The surface this nanobody covered was a helix bearing exposed hydrophobic side chains, bordered by loops and several acidic residues. It belonged to a helix-turn-helix domain-containing protein from Aeromonas.

Here is the target: MKEETTMSDEEIYFPNEVIWLQFEQGLSLLAAWRGNRGLSQAELADRLGISLGELVVMEQPDYQLTRQQLALLAEALNIQHEHLTD

And here is the starting nanobody: QVQLQESGGGLVQPGGSLRLSCAASGFTLNGKASSWVRQAPGEGREWVSYITGRRSYKYYADSVKGRFTIARDNVKNTLYLLMDSLKSDDTAVYYCARLGPVRTAGGGTRNSTVWGQGTQVTVSS

The predicted pose of the binder on its target:
Amino acid sequence: MKEETTMSDEEIYFPNEVIWLQFEQGLSLLAAWRGNRGLSQAELADRLGISLGELVVMEQPDYQLTRQQLALLAEALNIQHEHLTD
Amino acid sequence: QVQLQESGGGLVQPGGSLRLSCAASGFTLNGKASSWVRQAPGEGREWVSYITGRRSYKYYADSVKGRFTIARDNVKNTLYLLMDSLKSDDTAVYYCARLGPVRTAGGGTRNSTVWGQGTQVTVSS
């Protein structure tokens, strides 16, 4: 695991894979981060305590994550809220 | 009728500066993730910079950090790449791209990327 990069107020870090998954494969930001973390949809749904069907809906590109969903996802994916705020 | 058009490329000396523009028509850049990508002769594509949709958080490749700045002007519906301290290694065709949801036949959505046609940047003495 690479060392954490210190973030400035003006920049946050996105791995190239997260960018690539969105722009090349059309994944939502959430789905791209899950893929970067190596989790299946079932595995992430288990971490969140929700059904697979609920996660599939949340991963649609036009789905608006609630603040509660955002907080749970940031914890489950080990990322910051800003990484999922589009 | 959806289009991205890059401009502002050209020939520049090392140490020089350029501002690339990417004008959008047929859709809005506001609220949509966008990026600059470049491709040097004989090389694969390299992600240069990425800006998120709502919060406008910015990411830069290590090769351009501190020298390049991405910006989005929602009034002019234009994405910019401000390039300073240019080096010969920056010679490439630069493309802009914008990500946005489209409806699928199955009633859901997916992201679809709109790409520009590219603008040539050449850094040479």
């Amino acid at each position: 695991m690479k060392e954490e990069t210190t973030m400035s107020d003006e920049e946050i870090y996105f791995p190239n894979e997260v960018i690539w998954l969105q722009f090349e494969q059309g994944l939502s930001l959430l789905a791209a981060w899950r893929g970067n973390r190596g989790l299946s949809q079932a595995e992430l749904a288990d971490r969140l305590g929700i059904s697979l069907g609920e996660l599939v809906v949340m991963e649609q590109p036009d789905y608006q994550l609630t603040r509660q969903q955002l907080a749970l996802l940031a914890e489950a994916l080990n990322i910051q809220h800003e990484h999922l705020t589009d | 009728q959806v289009q991205l058009q890059e401009s502002g490329g050209g020939l520049v000396q090392p140490g020089g500066s350029l501002r690339l523009s990417c004008a959008a028509s047929g859709f809005t850049l506001n609220g949509k993730a966008s990026s600059w990508v470049r491709q040097a002769p004989g090389e694969g594509r390299e992600w240069v910079s990425y800006i998120t949709g709502r919060r406008s958080y910015k990411y830069y490749a290590d090769s351009v950090k501190g020298r390049f700045t991405i910006a989005r002007d929602n009034v002019k519906n234009t994405l910019y790449l401000l390039m300073d301290s240019l080096k010969s290694d920056d010679t490439a065709v630069y493309y802009c791209a914008r990500l946005g949801p489209v409806r699928t036949a199955g009633g859901g959505t997916r992201n679809s990327t709109v790409w520009g046609q590219g603008t040539q940047v050449t850094v040479s003495s």

Every structure and binding outcome here was computed, and none came from an assay. Numbering runs sequentially along each chain, without an antibody scheme.

At the start, the binder's S35, W47, Y50, A97, L99 and T113 surrounded target F23, while framework R45 formed a salt bridge with target E24. CDR2 reached the target's C-terminal T85 and D86, and CDR3 lay against its loops around G26 and P61.

## Candidate 1: A33L, K58Y, G108Y

We began at the margins: binder A33 grazed target F23, G108 grazed target Q60, and K58 had no steady partner. The prediction classed A33L, K58Y and G108Y together as affinity-reducing. No reliable binding geometry emerged, so I could not blame any one replacement.

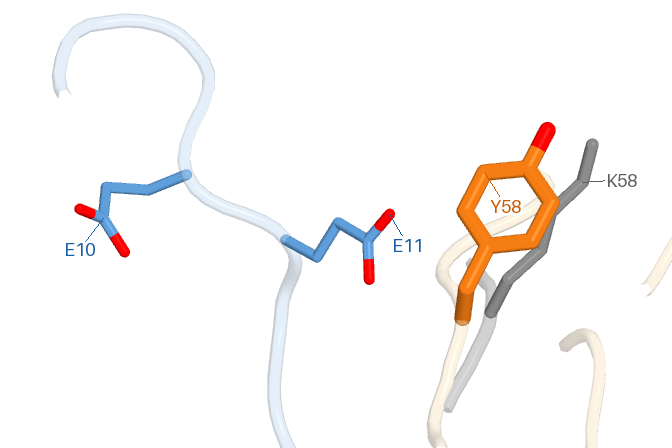
K58Y near target E10 and E11, with the old side chain gray, the new one orange and target residues blue. The close-ups each come from a single predicted structure, whose polar contacts are dashed; only those that persist from model to model count as bonds in the text.

## Candidate 2: G53Y, R98M

Binder G53 hydrogen-bonded through its backbone to target D86, and R98 brushed target F23. G53Y with R98M was modelled as probably a neutral change, and was not kept. The tyrosine hydrogen-bonded to target Q22 and lay against L29 and D86, so added contacts did not guarantee a gain.

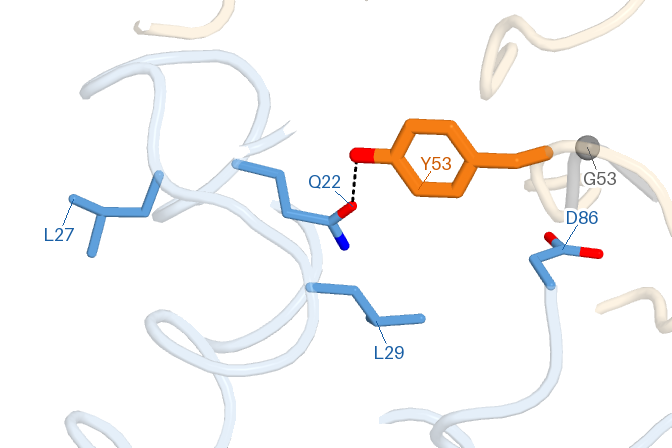
G53Y among target Q22, L27, L29 and D86.

## Candidate 3: S35W, T52I, A97V

Binder S35 and A97 rested against target F23, while T52 just reached target D86. Grafting S35W, T52I and A97V onto the working design greatly loosened its predicted grip. The complex became uncertain; I suspected that the larger side chains left too little room for target F23.

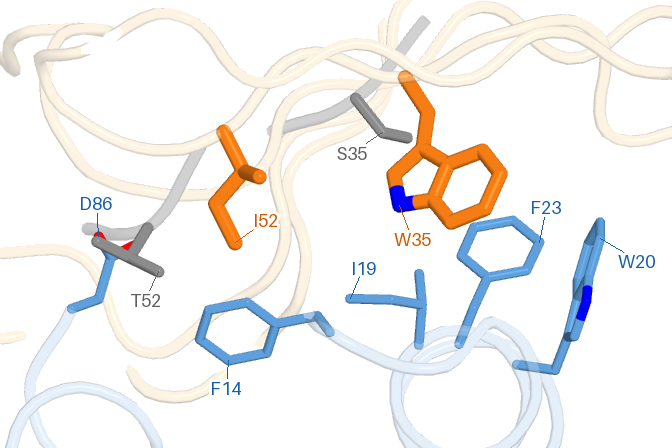
S35W and T52I with target F14, W20, F23 and D86.

## Candidate 4: T52I

Next came T52I alone, at the CDR2 threonine that skimmed target D86. Its computed classification was affinity-reducing. There was no dependable structure, but losing the hydroxyl beside an acidic terminus may have mattered. The milder loss suggested that the previous candidate's other replacements had added harm.

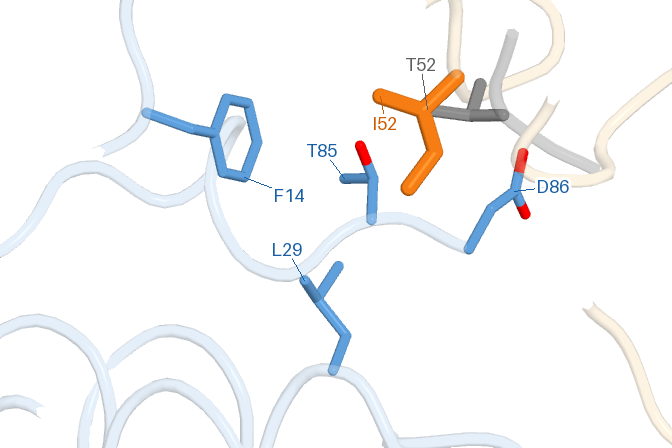
T52I beside target F14, L29, T85 and D86.

## Candidate 5: Y50Q, N111S

Binder Y50 contacted target F14, I19 and F23 and hydrogen-bonded to Q22. Binder N111 touched target P61 and bonded to the backbone of G26 and L27. With Y50Q and N111S, the prediction read: probably a much worse binder. It could not be placed reliably, perhaps because glutamine could not replace an aromatic ring against the hydrophobic patch.

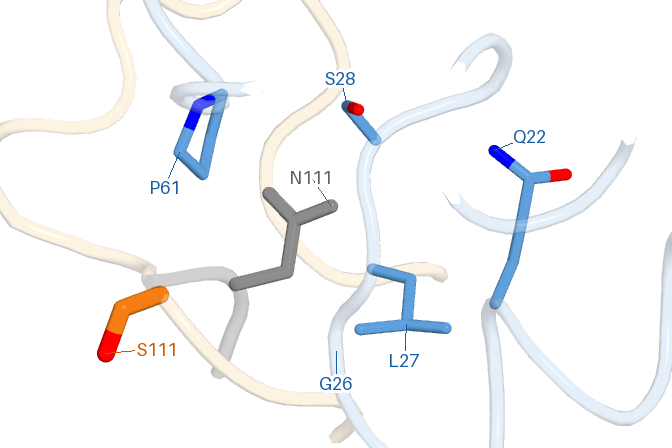
N111S near target G26, L27 and P61.

## Candidate 6: R110Y

In CDR3, R110 made only glancing contact with target G26 and P61. Grafting on R110Y left the working design's predicted grip about the same, and arginine stayed. The tyrosine merely brushed target P61, suggesting that this side chain contributed little.

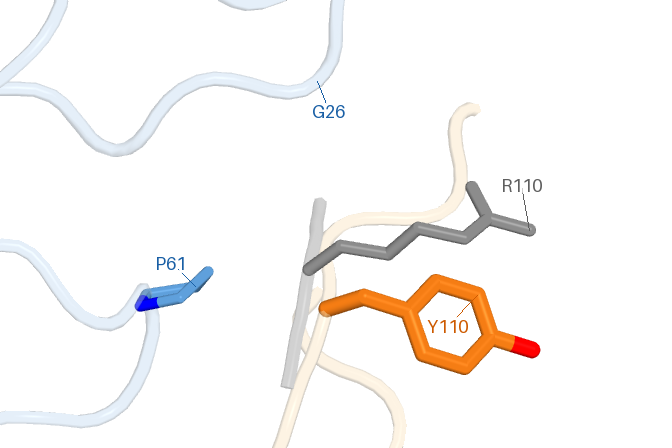
R110Y beside target G26 and P61.

## Candidate 7: N111Q

N111Q lengthened the binder amide that met target G26, L27 and P61. The mutant was classed as affinity-neutral in the prediction and set aside. Glutamine kept the backbone bond to target G26 and the packing against G26 and P61, but lost the bond to L27, which therefore seemed dispensable.

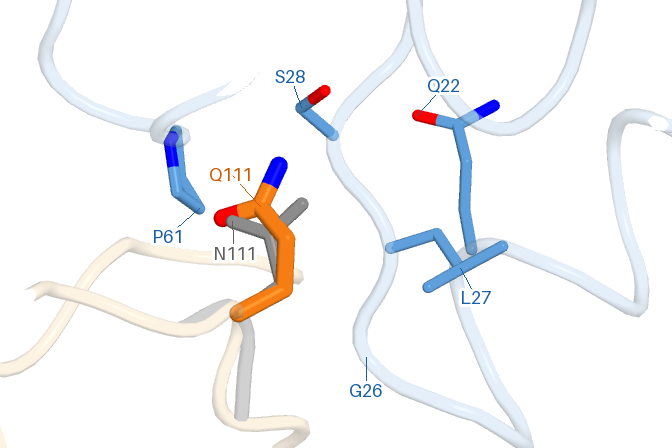
N111Q with target G26, L27 and P61.

## Candidate 8: S35N, Y59F, N111S

Binder S35 touched target F23, Y59 leaned on target F14, and N111 held the target's G26 loop. S35N, Y59F and N111S gave what was computed to be probably a worse binder. Without a trustworthy complex, the cause stayed open, and the starting sequence remained our working design.

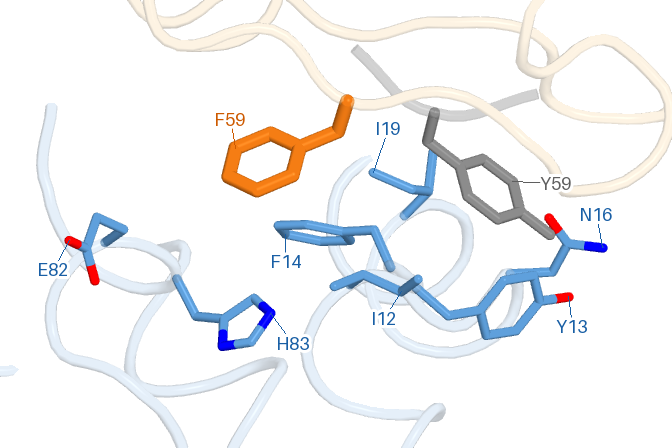
Y59F near target I12, F14, N16 and I19.

## Candidate 9: G53K, G100S

Here both replacements fell on binder glycines: G53, backbone-bonded to target D86, and G100, without a lasting contact. Adding G53K and G100S improved the predicted grip, and both were carried forward.

The lysine formed a salt bridge with target D86 and hydrogen-bonded to the backbone of P61, while the serine found no partner. Binder W47 also reached target E24, and K58 paired its backbone with target E10 and I12. Charge complementarity was a plausible explanation, though neither replacement was tested alone.

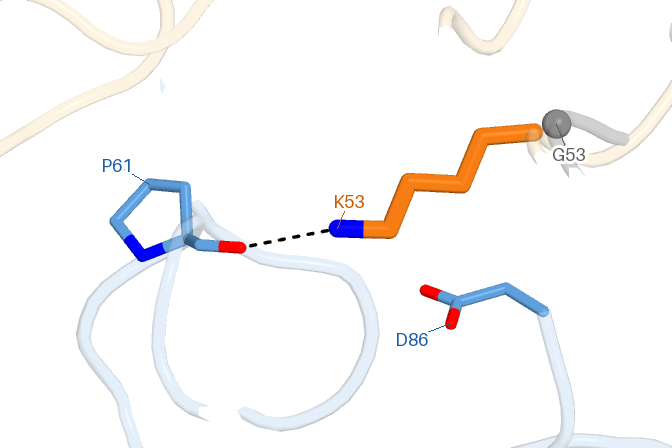
G53K with target P61 and D86.

## Candidate 10: S34T, T52N, T113A

Binder S34 grazed target F23, T52 now lay against target F14 and D86, and T113 touched target F23 and bonded to its backbone. S34T, T52N and T113A were predicted to give probably a better binder, which became the working design.

Asparagine hydrogen-bonded to the backbone of target T85, alanine kept the packing against F23 without the bond, and T34 remained peripheral. Binder Y57 traded target T85 for F14, and binder K58 lost its backbone pairing. A short amide may have suited the target's terminus, but the credit belonged to the set.

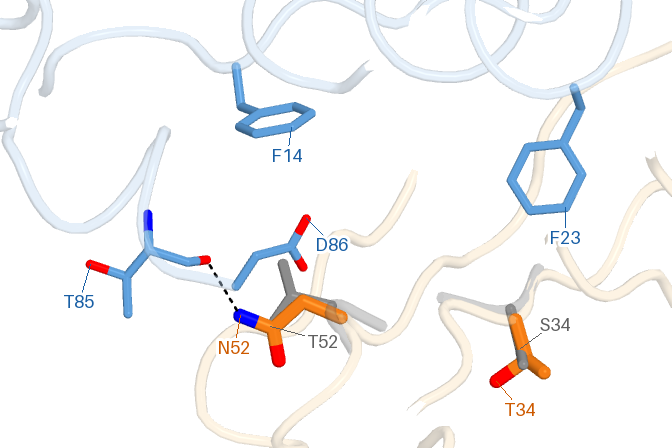
T52N and S34T with target F14, F23, T85 and D86.

## Candidate 11: T34S, N52S, T109S

Binder T34 skimmed target F23, N52 bonded to target T85, and T109 both touched and hydrogen-bonded to target D62. The computed class for T34S, N52S and T109S was strongly affinity-reducing. S52 bonded to target D86 instead, and S109 bonded to target Q60 and D62 but lost its packing. Binder Y57 left target F14. The new hydrogen bonds apparently did not repay those losses.

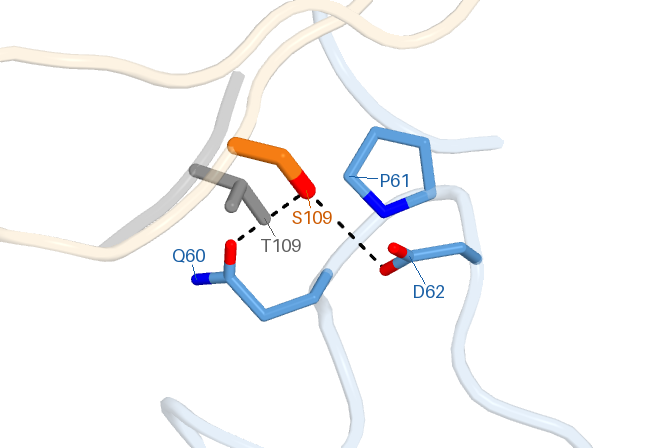
T109S beside target Q60, P61 and D62.

## Candidate 12: Y59W, L99Y

By now binder Y59 covered target F14 and I19 and hydrogen-bonded to N16, while L99 sat against target Q22 and F23. Y59W with L99Y was modelled as probably a far worse binder. No convincing arrangement emerged, possibly because the larger rings crowded the helix.

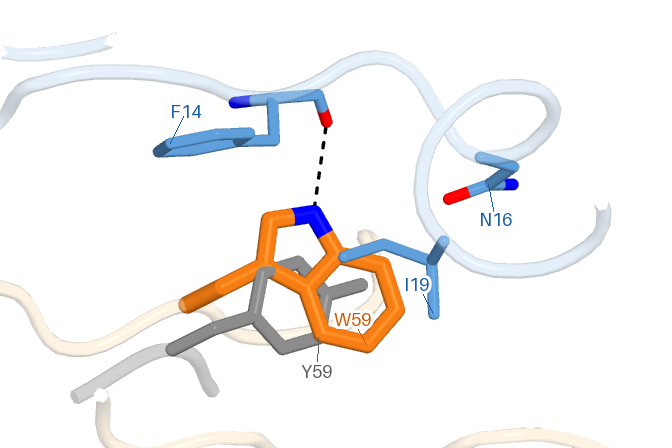
Y59W near target F14, N16 and I19.

## Candidate 13: P101V

CDR3's P101 rested on target D62. Grafting P101V onto the working design tightened its predicted grip, and the valine was kept. It contacted both target P61 and D62, and binder T109 also settled against P61. I inferred that a compact branched side chain, or release from proline's backbone constraint, fitted the loops together better.

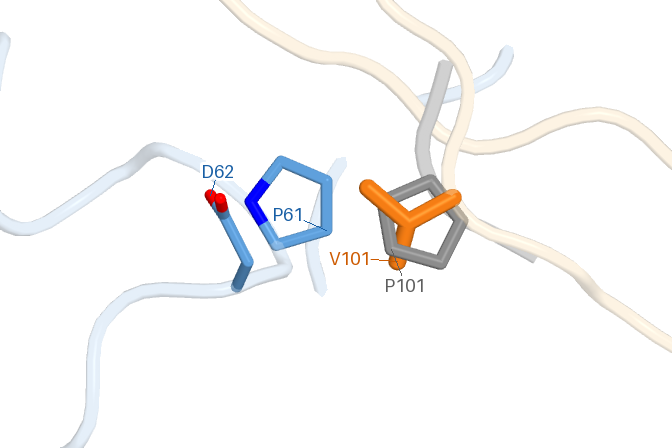
P101V with target P61 and D62.

## Candidate 14: N52D, L99F

Binder N52 bonded to the backbone of target T85, and L99 contacted target Q22 and F23. N52D with L99F was classed as sharply reducing predicted affinity. The geometry was unreliable, but aspartate may have been repelled by target D86, and phenylalanine may have been too bulky.

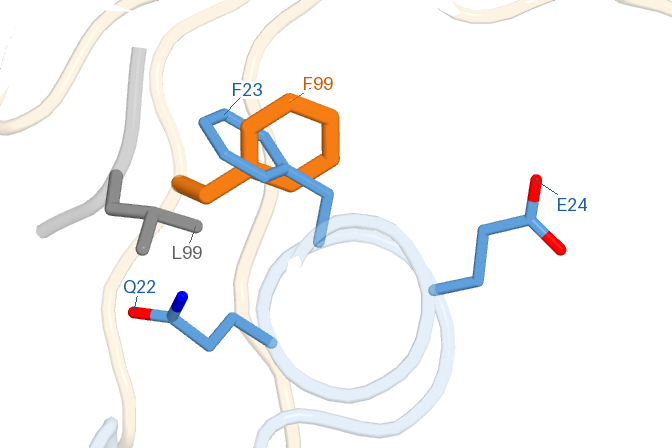
L99F laid onto the earlier design's pose, with target Q22, F23 and E24.

## Candidate 15: N52R, V101L, G108S

Binder N52 held target T85, V101 covered target P61 and D62, and G108 brushed target Q60. For N52R, V101L and G108S, the prediction was probably a much worse binder. Those contacts survived, and arginine added target L29. However, binder R54 lost its hydrogen bond to target D86, Y57 left target H83, and T109 left target P61, hinting that added bulk had displaced neighbors.

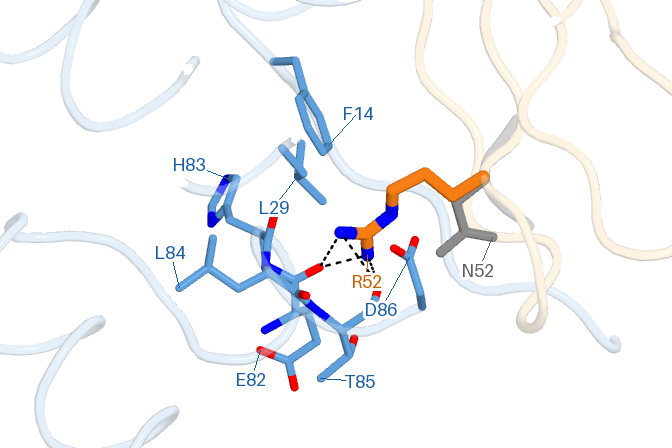
N52R near target L29, T85 and D86, with the old binder laid onto the new pose.

## Candidate 16: S56D

In CDR2, S56 only just met target T85. Introducing S56D loosened the working design's modelled grip. Aspartate found no stable partner; binder K53 lost its bond to target P61, and Y57 exchanged target H83 for I12. Repulsion from the target's acidic end may have shifted the loop.

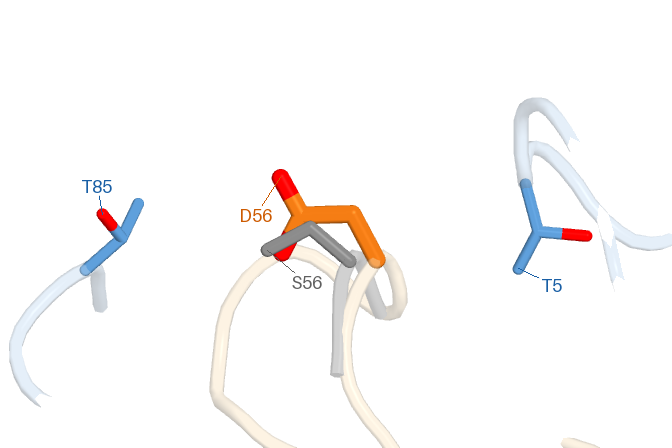
S56D with target T5 and T85, the old binder laid onto the new pose.

## Candidate 17: Y50F, Y59F

Binder Y50 lay against target I19 and F23, while Y59 contacted target F14 and I19 and bonded to N16. Y50F and Y59F removed both hydroxyls, and the computed classification was strongly affinity-reducing. F50 kept its packing, but F59 now met target I12 and F14, and neither it nor binder W47 still bonded to target N16. Binder Y57 also left target F14 and H83. One or both hydroxyls probably helped position this aromatic cluster.

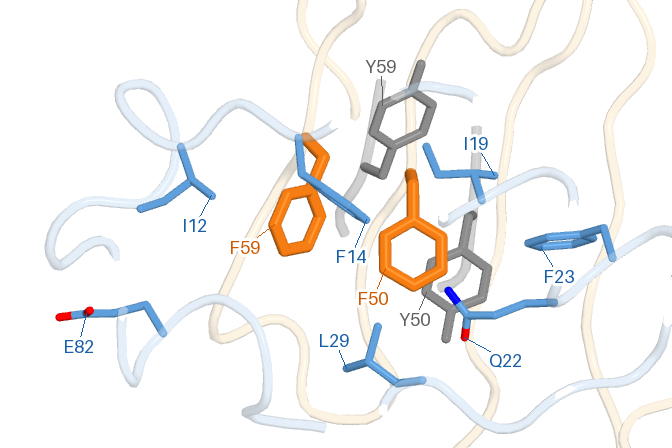
Y50F and Y59F among target I12, F14, I19 and F23.

## Candidate 18: T34M, N52Q, T109L

Binder T34 grazed target F23, N52 bonded to target T85, and T109 touched target P61 and D62, hydrogen-bonding to the latter. T34M, N52Q and T109L were modelled as probably a far worse binder. Methionine stayed peripheral and glutamine kept its bond, but leucine offered packing alone. Binder K53 lost its bond to target P61, and Y57 moved from target F14 and H83 to T85. Removing a hydroxyl partner from target D62 may have contributed.

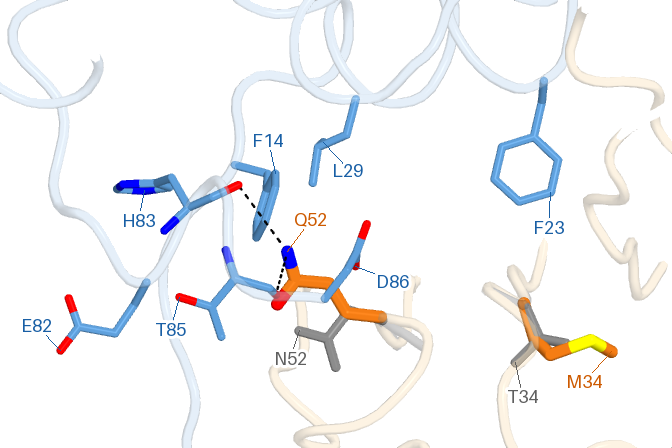
N52Q and T34M near target F23 and T85, with the old binder laid onto the new pose.

## What the predictions favored

The best design was candidate 13, carrying S34T, T52N, G53K, G100S, P101V and T113A. It was predicted to bind far better than the start, with a confidently modelled interface.

Its sequence was: QVQLQESGGGLVQPGGSLRLSCAASGFTLNGKATSWVRQAPGEGREWVSYINKRRSYKYYADSVKGRFTIARDNVKNTLYLLMDSLKSDDTAVYYCARLSVVRTAGGGTRNSAVWGQGTQVTVSS

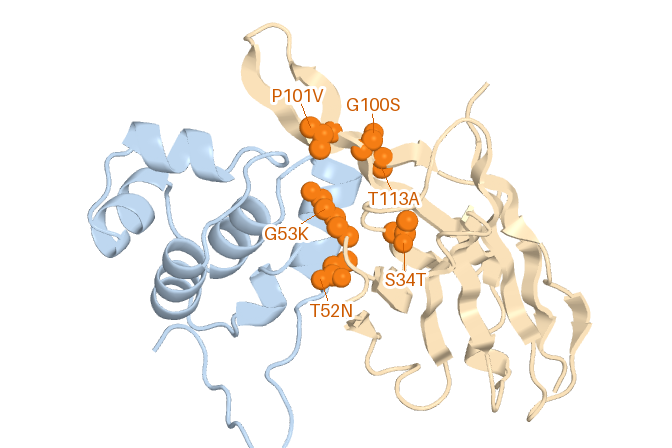
The final complex, with the target pale blue, the binder pale orange and side chains differing from the start as orange spheres.

So what did this target want? The predictions favored enclosing target F23 with the binder's aromatic W47 and Y50, aliphatic L99, and small residues at 35, 97 and 113. Binder tyrosines 57 and 59 covered target F14, with Y59 also bonding to target N16, and R45 paired with target E24.

Near the target's acidic end, they favored asparagine at binder position 52 beside positive K53 and R54. Against target P61 and D62, they favored valine at 101, the only gain isolated by a single replacement, alongside threonine at 109. Either amide served at binder position 111, whose backbone held target G26.

They disfavored isoleucine at binder position 52 and aspartate at 56. On the less certain evidence of combined replacements, they also argued against extra bulk around target F23, stripping the hydroxyls from binder Y50 and Y59, and exchanging binder N52 or T109.